# Designing a minibinder against a bacterial CENP-V/GFA domain protein

The target is a bacterial CENP-V/GFA domain-containing protein.

Target sequence: MHTGSCLCGAVAFVVDGDLTPPNACHCGQCRKQSGHLWASTVTHQDNLNFTASETLGWYRASDIAKRGFCRACGSFLFWQHNDEDTIAISVGSLDEPTGLKLAQHIFVADKGDYYDIKDDLPQRAH

Starting binder: NPAIEEVLRKNRVVKKKARRVRKKAKREDPNLPRHPSQIRSYEQQIEALNRELARAVAAARAQ

Co-folded model of the target and the binder:
């Protein structure tokens, strides 16, 4: 079981289920929304239980996915493919201890120019 | 915490029922009950359980 929230606490949740090893996403949308790469973990959407969600907003940056955020503090919390039953959760929104370790980098072809990846984790172009 | 776990268990049951009804509605079965109102009833139950979950989490953190 994991708990988590946005920065201000107005979006809060409990995860009841397994979380995948986290991915660091380097795509341009993730960088614009988070300020850098965005690390996320995936679970079935039914495992995500909101204890507070009044300020939860969704932004549809494309026809294929939506991005969940707190309308009060701006925290980037969720990413979800339309019509899929899984949801990606910001690893940074989870209360510690998480029991999670970063496992790979994705969308490295879209990486920002201001940094280098220095670890030995697997990298995917997309 | 047993109180948190029991609320989560109830939440899983209601979510599973709601998912089953949504799958049947997608099959366009004319013999099913009115799917939008049944789904809304399950969503209301989930909202109530989420409020109970919030109270249980707050109580556990106060200890």
């Amino acid at each position: 079981m994991h708990t988590g929230s946005c920065l201000c606490g107005a979006v809060a949740f409990v995860v009841d289920g397994d979380l995948t090893p986290p991915n660091a996403c380097h795509c341009g949308q993730c960088r614009k929304q988070s300020g850098h790469l965005w690390a996320s973990t995936v679970t079935h959407q039914d495992n995500l239980n909101f204890t507070a969600s009044e300020t939860l907003g969704w932004y549809r940056a494309s026809d294929i996915a939506k991005r969940g955020f707190c309308r009060a503090c701006g925290s980037f919390l969720f990413w979800q493919h339309n019509d899929e039953d899984t949801i990606a959760i910001s690893v940074g929104s989870l209360d510690e201890p998480t029991g999670l370790k970063l496992a790979q980098h994705i969308f490295v072809a879209d990486k920002g120019d201001y940094y280098d990846i220095k670890d030995d984790l697997p990298q995917r172009a997309h | 915490n047993p109180a948190i776990e029991e609320v989560l268990r109830k939440n899983r049951v209601v979510k599973k029922k709601a998912r089953r009804v949504r799958k049947k509605a997608k099959r366009e079965d004319p013999n099913l009950p009115r799917h939008p109102s049944q789904i809304r009833s399950y969503e209301q139950q989930i909202e109530a359980l989420n409020r109970e979950l919030a109270r249980a989490v707050a109580a556990a953190r106060a200890q």

Nothing here was measured in a lab: every structure and every outcome is a computed prediction.

Round 1. The triple replacement K15→E + R19→Q + A54→E was predicted to bind far worse than the starting design. In the original, K15 on the binder's first helix lay against the target's D46 and hydrogen-bonded to the backbone of D46 and L48, as well as to N49. One turn along, R19 formed a salt bridge with D46, while A54 on the second helix rested on the target's T51. The variant could not be placed on the target with any confidence. Removing two positive charges beside an aspartate and adding a negative one is a plausible cause, though the larger side chain at 54 may also have contributed. The starting design remained the baseline.

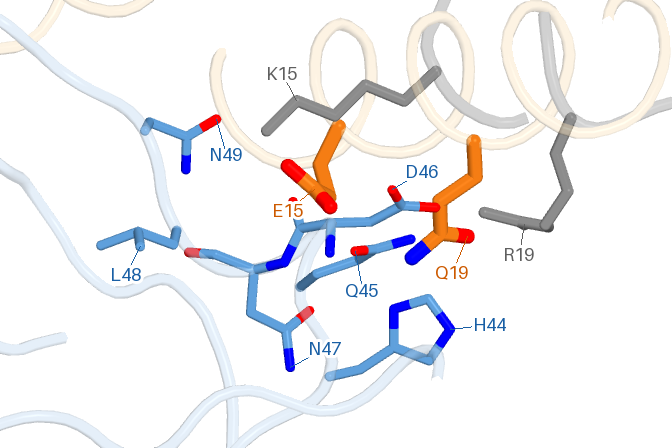
K15→E and R19→Q overlaid on the earlier design's pose near the target's D46, L48 and N49, with old side chains in gray, new ones in orange and target residues in blue. Each close-up shows one of several predicted models, with close polar atoms joined by dashes; the discussion ignores those that don't recur across predictions.

Round 2. K23→L came out ahead in the prediction. Position 23 is on the first helix, and neither the lysine nor the leucine had a lasting contact with the target. Elsewhere, the binder's L8 stopped leaning on the target's N49. Leucine suits a helix well, but the contacts do not explain the gain. L23 was carried into the new baseline.

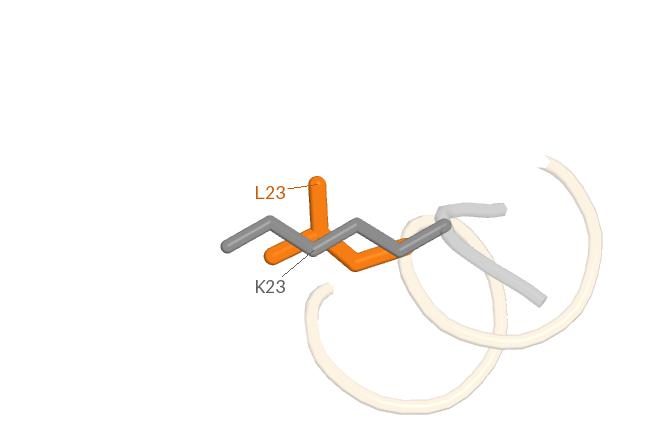
K23→L, with no target residue near enough to be shown.

Round 3. N50→V brought a large predicted loss. The asparagine, on the second helix, had only grazed the target's N49, F50 and T51, yet with valine there the binder had no reliable pose. Valine branches right next to the backbone, which makes it a poor helix former, and it has no polar group to offer nearby hydrogen-bonding partners. Either could have mattered. N50 stayed.

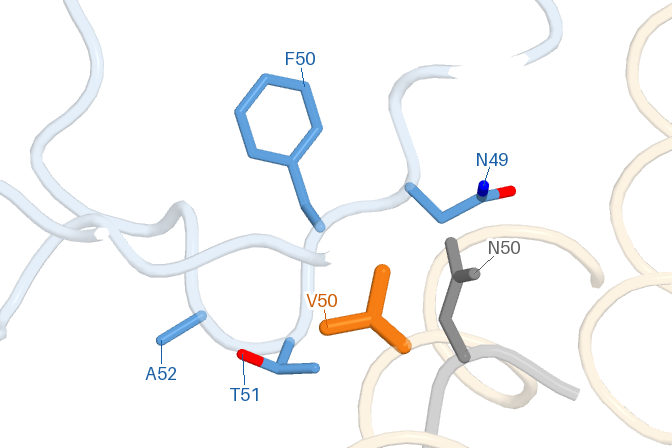
N50→V beside the target's N49, F50 and T51.

Round 4. With H35→Y + P36→K + E47→Q, the design was expected to be a stronger binder. All three positions belong to the second helix, and none held a steady contact with the target before or after. Any benefit was presumably indirect, perhaps through the helix's shape or the binder's overall charge, and it could not be assigned to any one replacement. All three joined the baseline.

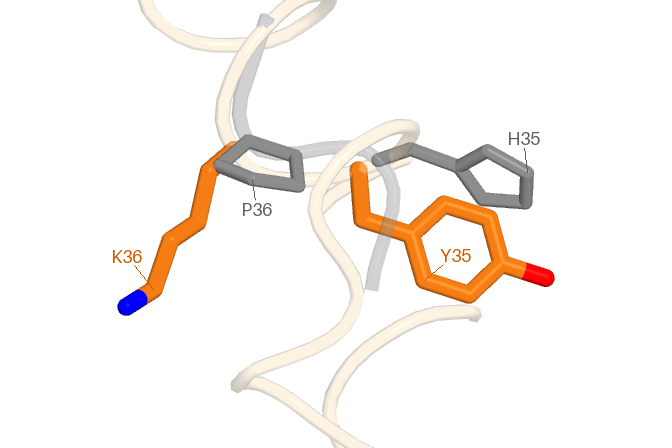
H35→Y and P36→K, with no target residue close enough to appear.

Round 5. N11→L was predicted to bind much more tightly. On the first helix, the asparagine had hardly reached the target's N49, whereas the leucine settled against it. Although N49 is polar, its side chain still offers a surface to pack on. Leucine probably filled a loose spot between the binder's L8 and K15, and it is also more comfortable in a helix than asparagine. The baseline now carried L11 along with L23, Y35, K36 and Q47.

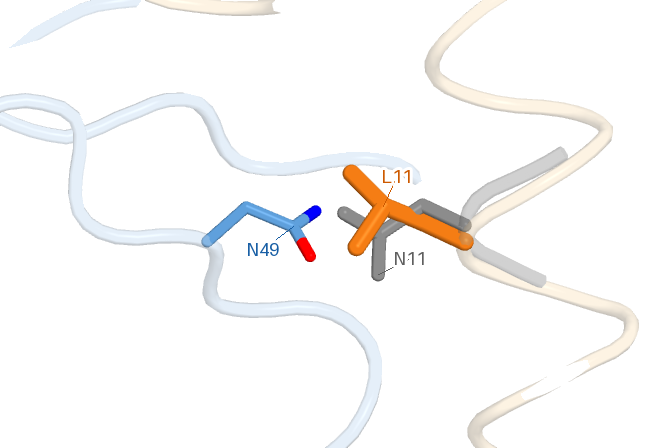
N11→L next to the target's N49.

Round 6. L8→A + L53→D + A54→G came out far behind in the prediction. In the baseline, L8 covered the target's M1, V14 and D16, L53 pressed on V14 and T51, and A54 also met T51. The two leucines thus converged on V14 from different helices, making a small hydrophobic patch. The variant had no dependable pose, which is understandable if shrinking L8, putting a charge at 53 and stripping the methyl group from 54 dismantled that patch. Their separate shares were unknown, and none was kept.

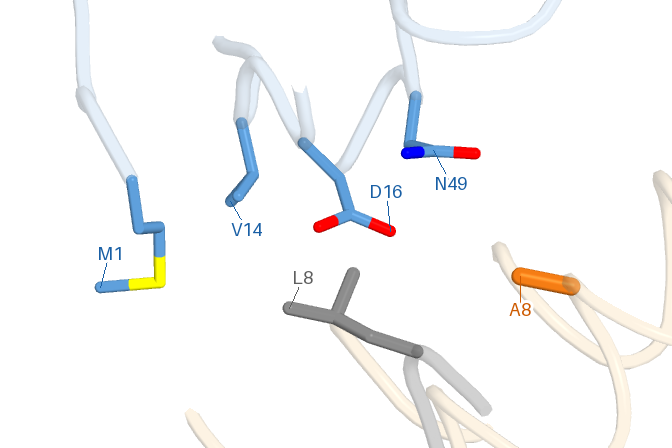
L8→A overlaid on the earlier design's pose, with the target's M1, V14, D16 and N49.

Round 7. R19→S + A54→L + V57→E was expected to be a much weaker binder. Before the change, R19 paired with the target's D46, A54 sat on T51, and V57 on the second helix brushed V14. Afterwards, the prediction offered no trustworthy arrangement of the two proteins. Serine cannot make a salt bridge, leucine may have crowded T51, and glutamate would bring a charge to the rim of the hydrophobic patch. Any of these could have hurt, and the baseline was unchanged.

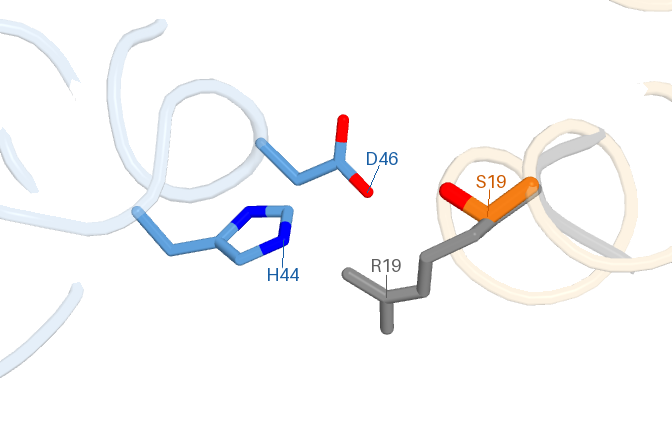
R19→S overlaid on the earlier design's pose near the target's H44 and D46.

Round 8. The single replacement K15→Q produced a large predicted loss. Glutamine still lay against the target's D46, but the lysine's hydrogen bonds to N49 and to the backbone of D46 and L48 were gone. The binder's R12 also stopped packing against D16. Lysine's charged tip can donate several hydrogen bonds at once, which suits a cluster of oxygens like this one, and the shorter, neutral glutamine apparently could not stand in for it. K15 was retained.

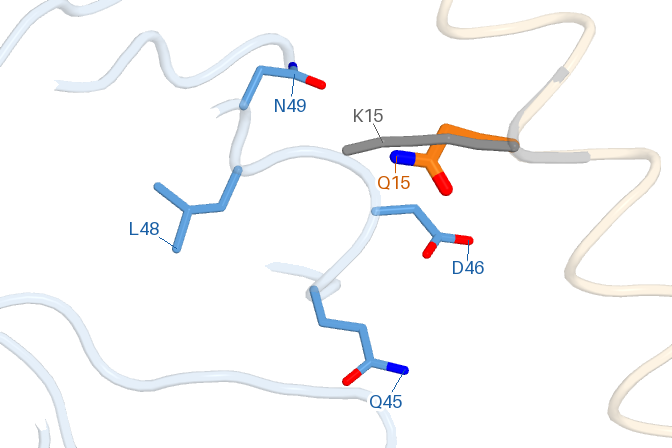
K15→Q among the target's Q45, D46, L48 and N49.

Round 9. R19→L was predicted to bind worse. The arginine's salt bridge with the target's D46 gave way to a glancing contact from leucine, which has nothing to offer a carboxylate. This round tested position 19 alone and suggested that the charge pair was useful, although losing it cost less than losing K15. The baseline kept its arginine.

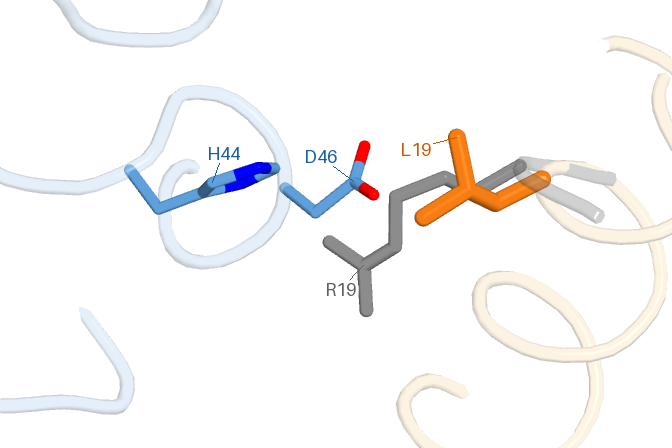
R19→L near the target's H44 and D46.

Round 10. N50→H left predicted binding about the same. Where asparagine had skimmed the surface, histidine hydrogen-bonded to the target's N49 and packed against N49 and F50. Meanwhile, the binder's R12 lost its packing on D16, so the changes may have offset each other. Read alongside round 3, this suggested that position 50 accepts polar side chains that do not branch next to the backbone. With no gain to show for the new contacts, N50 stayed.

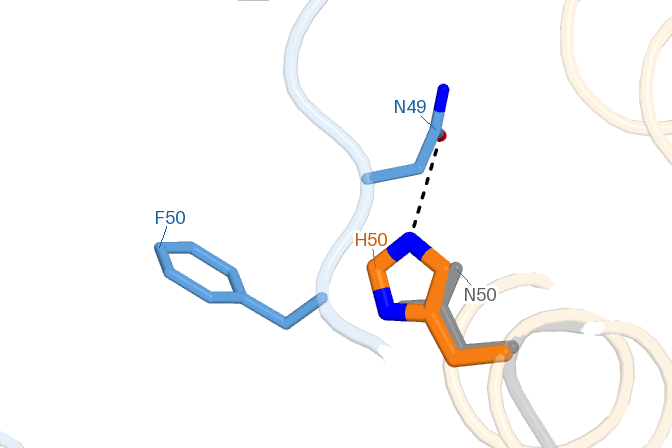
N50→H against the target's N49 and F50.

Round 11. Q47→E, which undid one replacement from round 4, made no real difference to the prediction. Neither side chain engaged the target in any steady way. The glutamine was therefore dispensable in this baseline, hinting that the earlier gain owed more to Y35, K36 or both. The baseline continued with Q47.

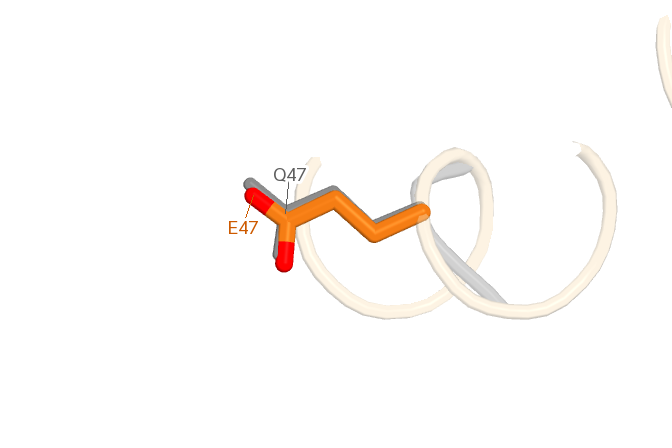
Q47→E, with no target residue in range to be drawn.

Round 12. V13→E + A18→L + L23→D came out level in the prediction. These three positions on the first helix had no sustained contact with the target in either design, and the only difference noted at the interface was that L8 slipped off the target's V14. Two new negative charges were tolerated here. So was the removal of L23, which left the gain in round 2 unexplained and argued against a strict need for leucine there. The replacements were not adopted.

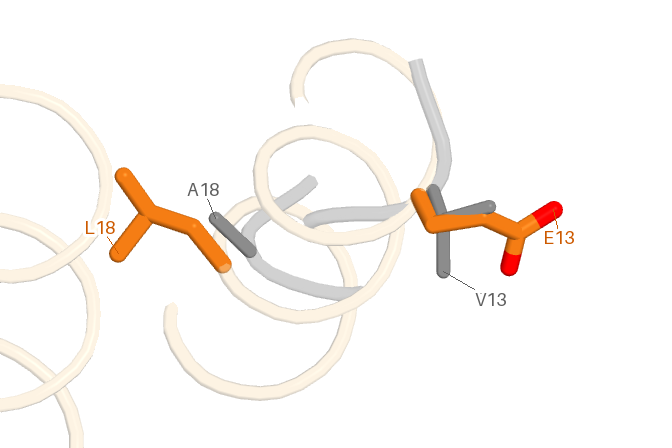
V13→E and A18→L, with no target residue near enough to be shown.

Round 13. L11→F was predicted to bind far more weakly. Phenylalanine packed on the target's N49 just as leucine had, but its neighbours shifted: the binder's L53 picked up a contact with N49, L8 left M1, and R12 no longer packed on D16. The large, rigid ring may have nudged the first helix out of its seat. Position 11 seemed to need a nonpolar side chain of the right size, and L11 was kept.

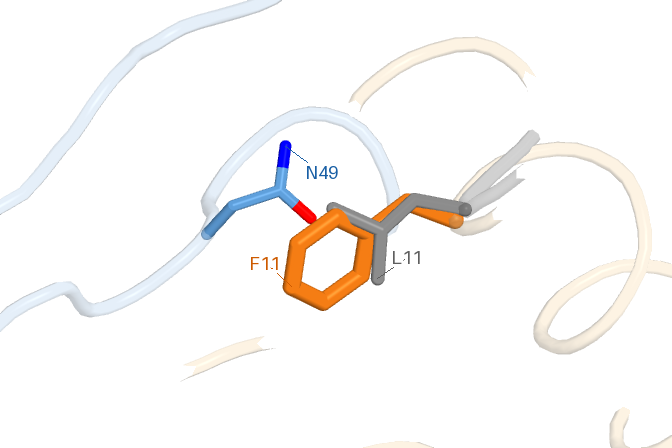
L11→F beside the target's N49.

Round 14. L53→V fell far behind in the prediction. Valine touched the same target residues as leucine, V14 and T51, so the contacts alone did not account for the loss. Being a carbon shorter and branched nearer the backbone, it may have filled the space less snugly and made the second helix less stable. Even a swap between similar hydrophobic residues could be costly here, and L53 remained.

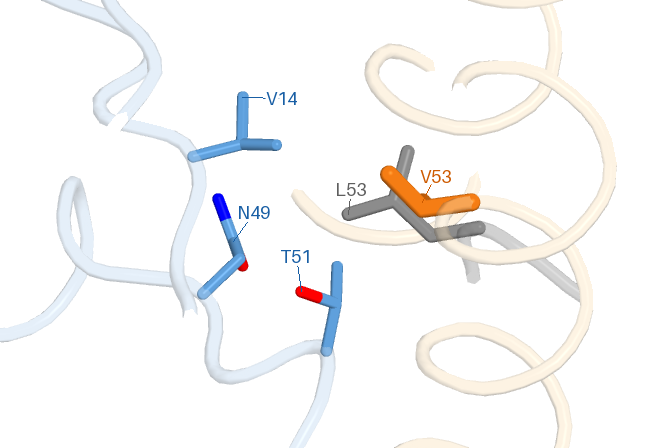
L53→V facing the target's V14, N49 and T51.

Round 15. R12→K + R19→N + A54→H was predicted to bind much worse. At position 12 on the first helix, lysine preserved both the packing and the salt bridge that arginine had made with the target's D16. N19 made a hydrogen bond to D46 in place of a salt bridge, and H54 rested on T51 as alanine had. Round 9 made the lost charge at 19 a reasonable suspect, and histidine's bulk may have added strain, but the three effects could not be separated. The baseline held.

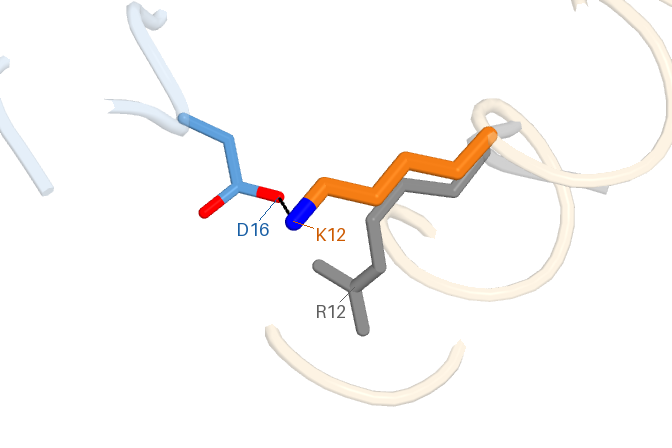
R12→K next to the target's D16.

Round 16. R12→L gave a predicted loss. The arginine had lain along the target's D16 and paired with its charge, while the leucine abandoned D16 and packed on D46. A nonpolar contact with one aspartate was apparently a poor trade for a salt bridge with the other. R12 stayed in place.

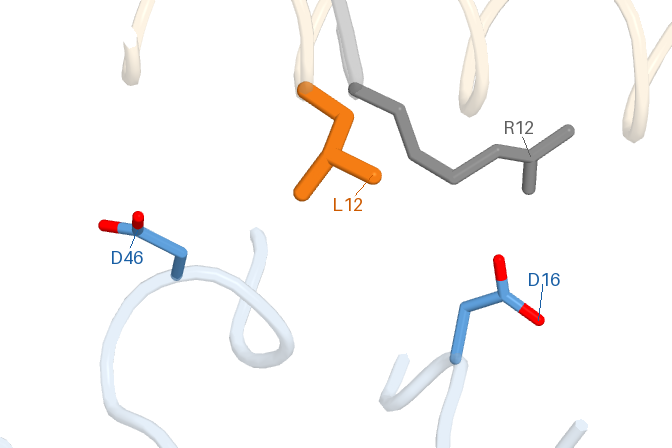
R12→L with the target's D16 and D46.

Round 17. L11→T + K15→H + L53→I was expected to be a weaker binder. Threonine scarcely met the target's N49, much like the original asparagine. Histidine kept the packing on D46 and the hydrogen bonds to N49 and the D46 backbone, but missed the backbone of L48. Isoleucine touched V14 and T51 and also reached N49, while the binder's L8 lost V14. The setback was milder than with K15→Q or L53→V alone, so histidine and isoleucine may be closer substitutes, though neither was tested by itself. None of the three was carried forward.

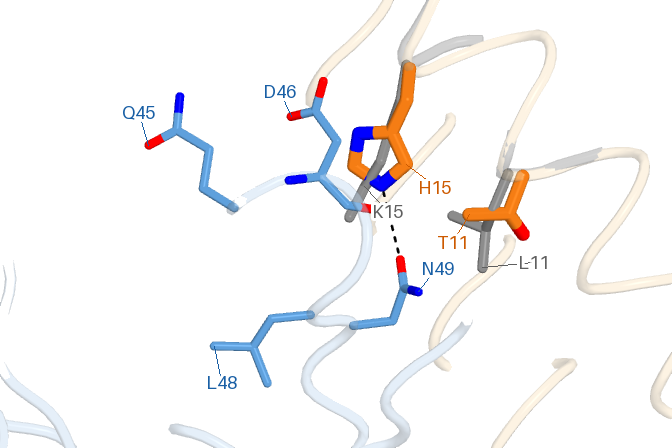
K15→H and L11→T near the target's Q45, D46, L48 and N49.

The best design overall was the baseline reached in round 5, carrying N11→L + K23→L + H35→Y + P36→K + E47→Q. It was predicted to bind far better than the starting design, and its interface was modelled with confidence. Of the five replacements, only L11 made steady contact with the target.

Final binder: NPAIEEVLRKLRVVKKKARRVRLKAKREDPNLPRYKSQIRSYEQQIQALNRELARAVAAARAQ

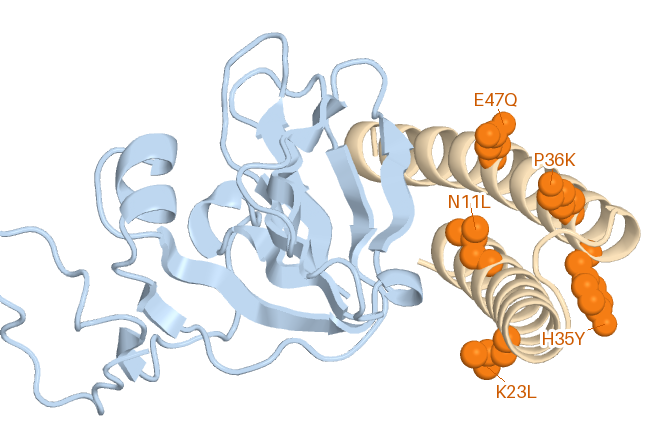
The final complex, with the target in pale blue, the binder in pale orange and the side chains that differ from the start as orange spheres.

For this target, the predictions favor a binder that covers a small hydrophobic patch and meets the nearby aspartates with positive charges. On the first helix, that means lysine at 15, bonding to the target's N49 and the backbone of D46 and L48, with arginines at 12 and 19 pairing with D16 and D46. On the second helix, R61 forms another salt bridge, with the target's D95, although it was never varied.

The favored packing comes from leucines: L11 on the target's N49, L53 on V14 and T51, and L8 on M1, V14 and D16. A54 completes the contact with T51. Every variant that changed position 8 or 54 fared far worse in the prediction, but always alongside other replacements, so the case for those two residues is less direct. Position 50 accepts asparagine or histidine.

The predictions argue against neutral side chains at 12, 15 and 19, a bulky phenylalanine at 11, and valine at 50 or 53. Positions off the interface, such as 13, 18, 23 and 47, leave more freedom, and changes away from the target can even bring a predicted gain.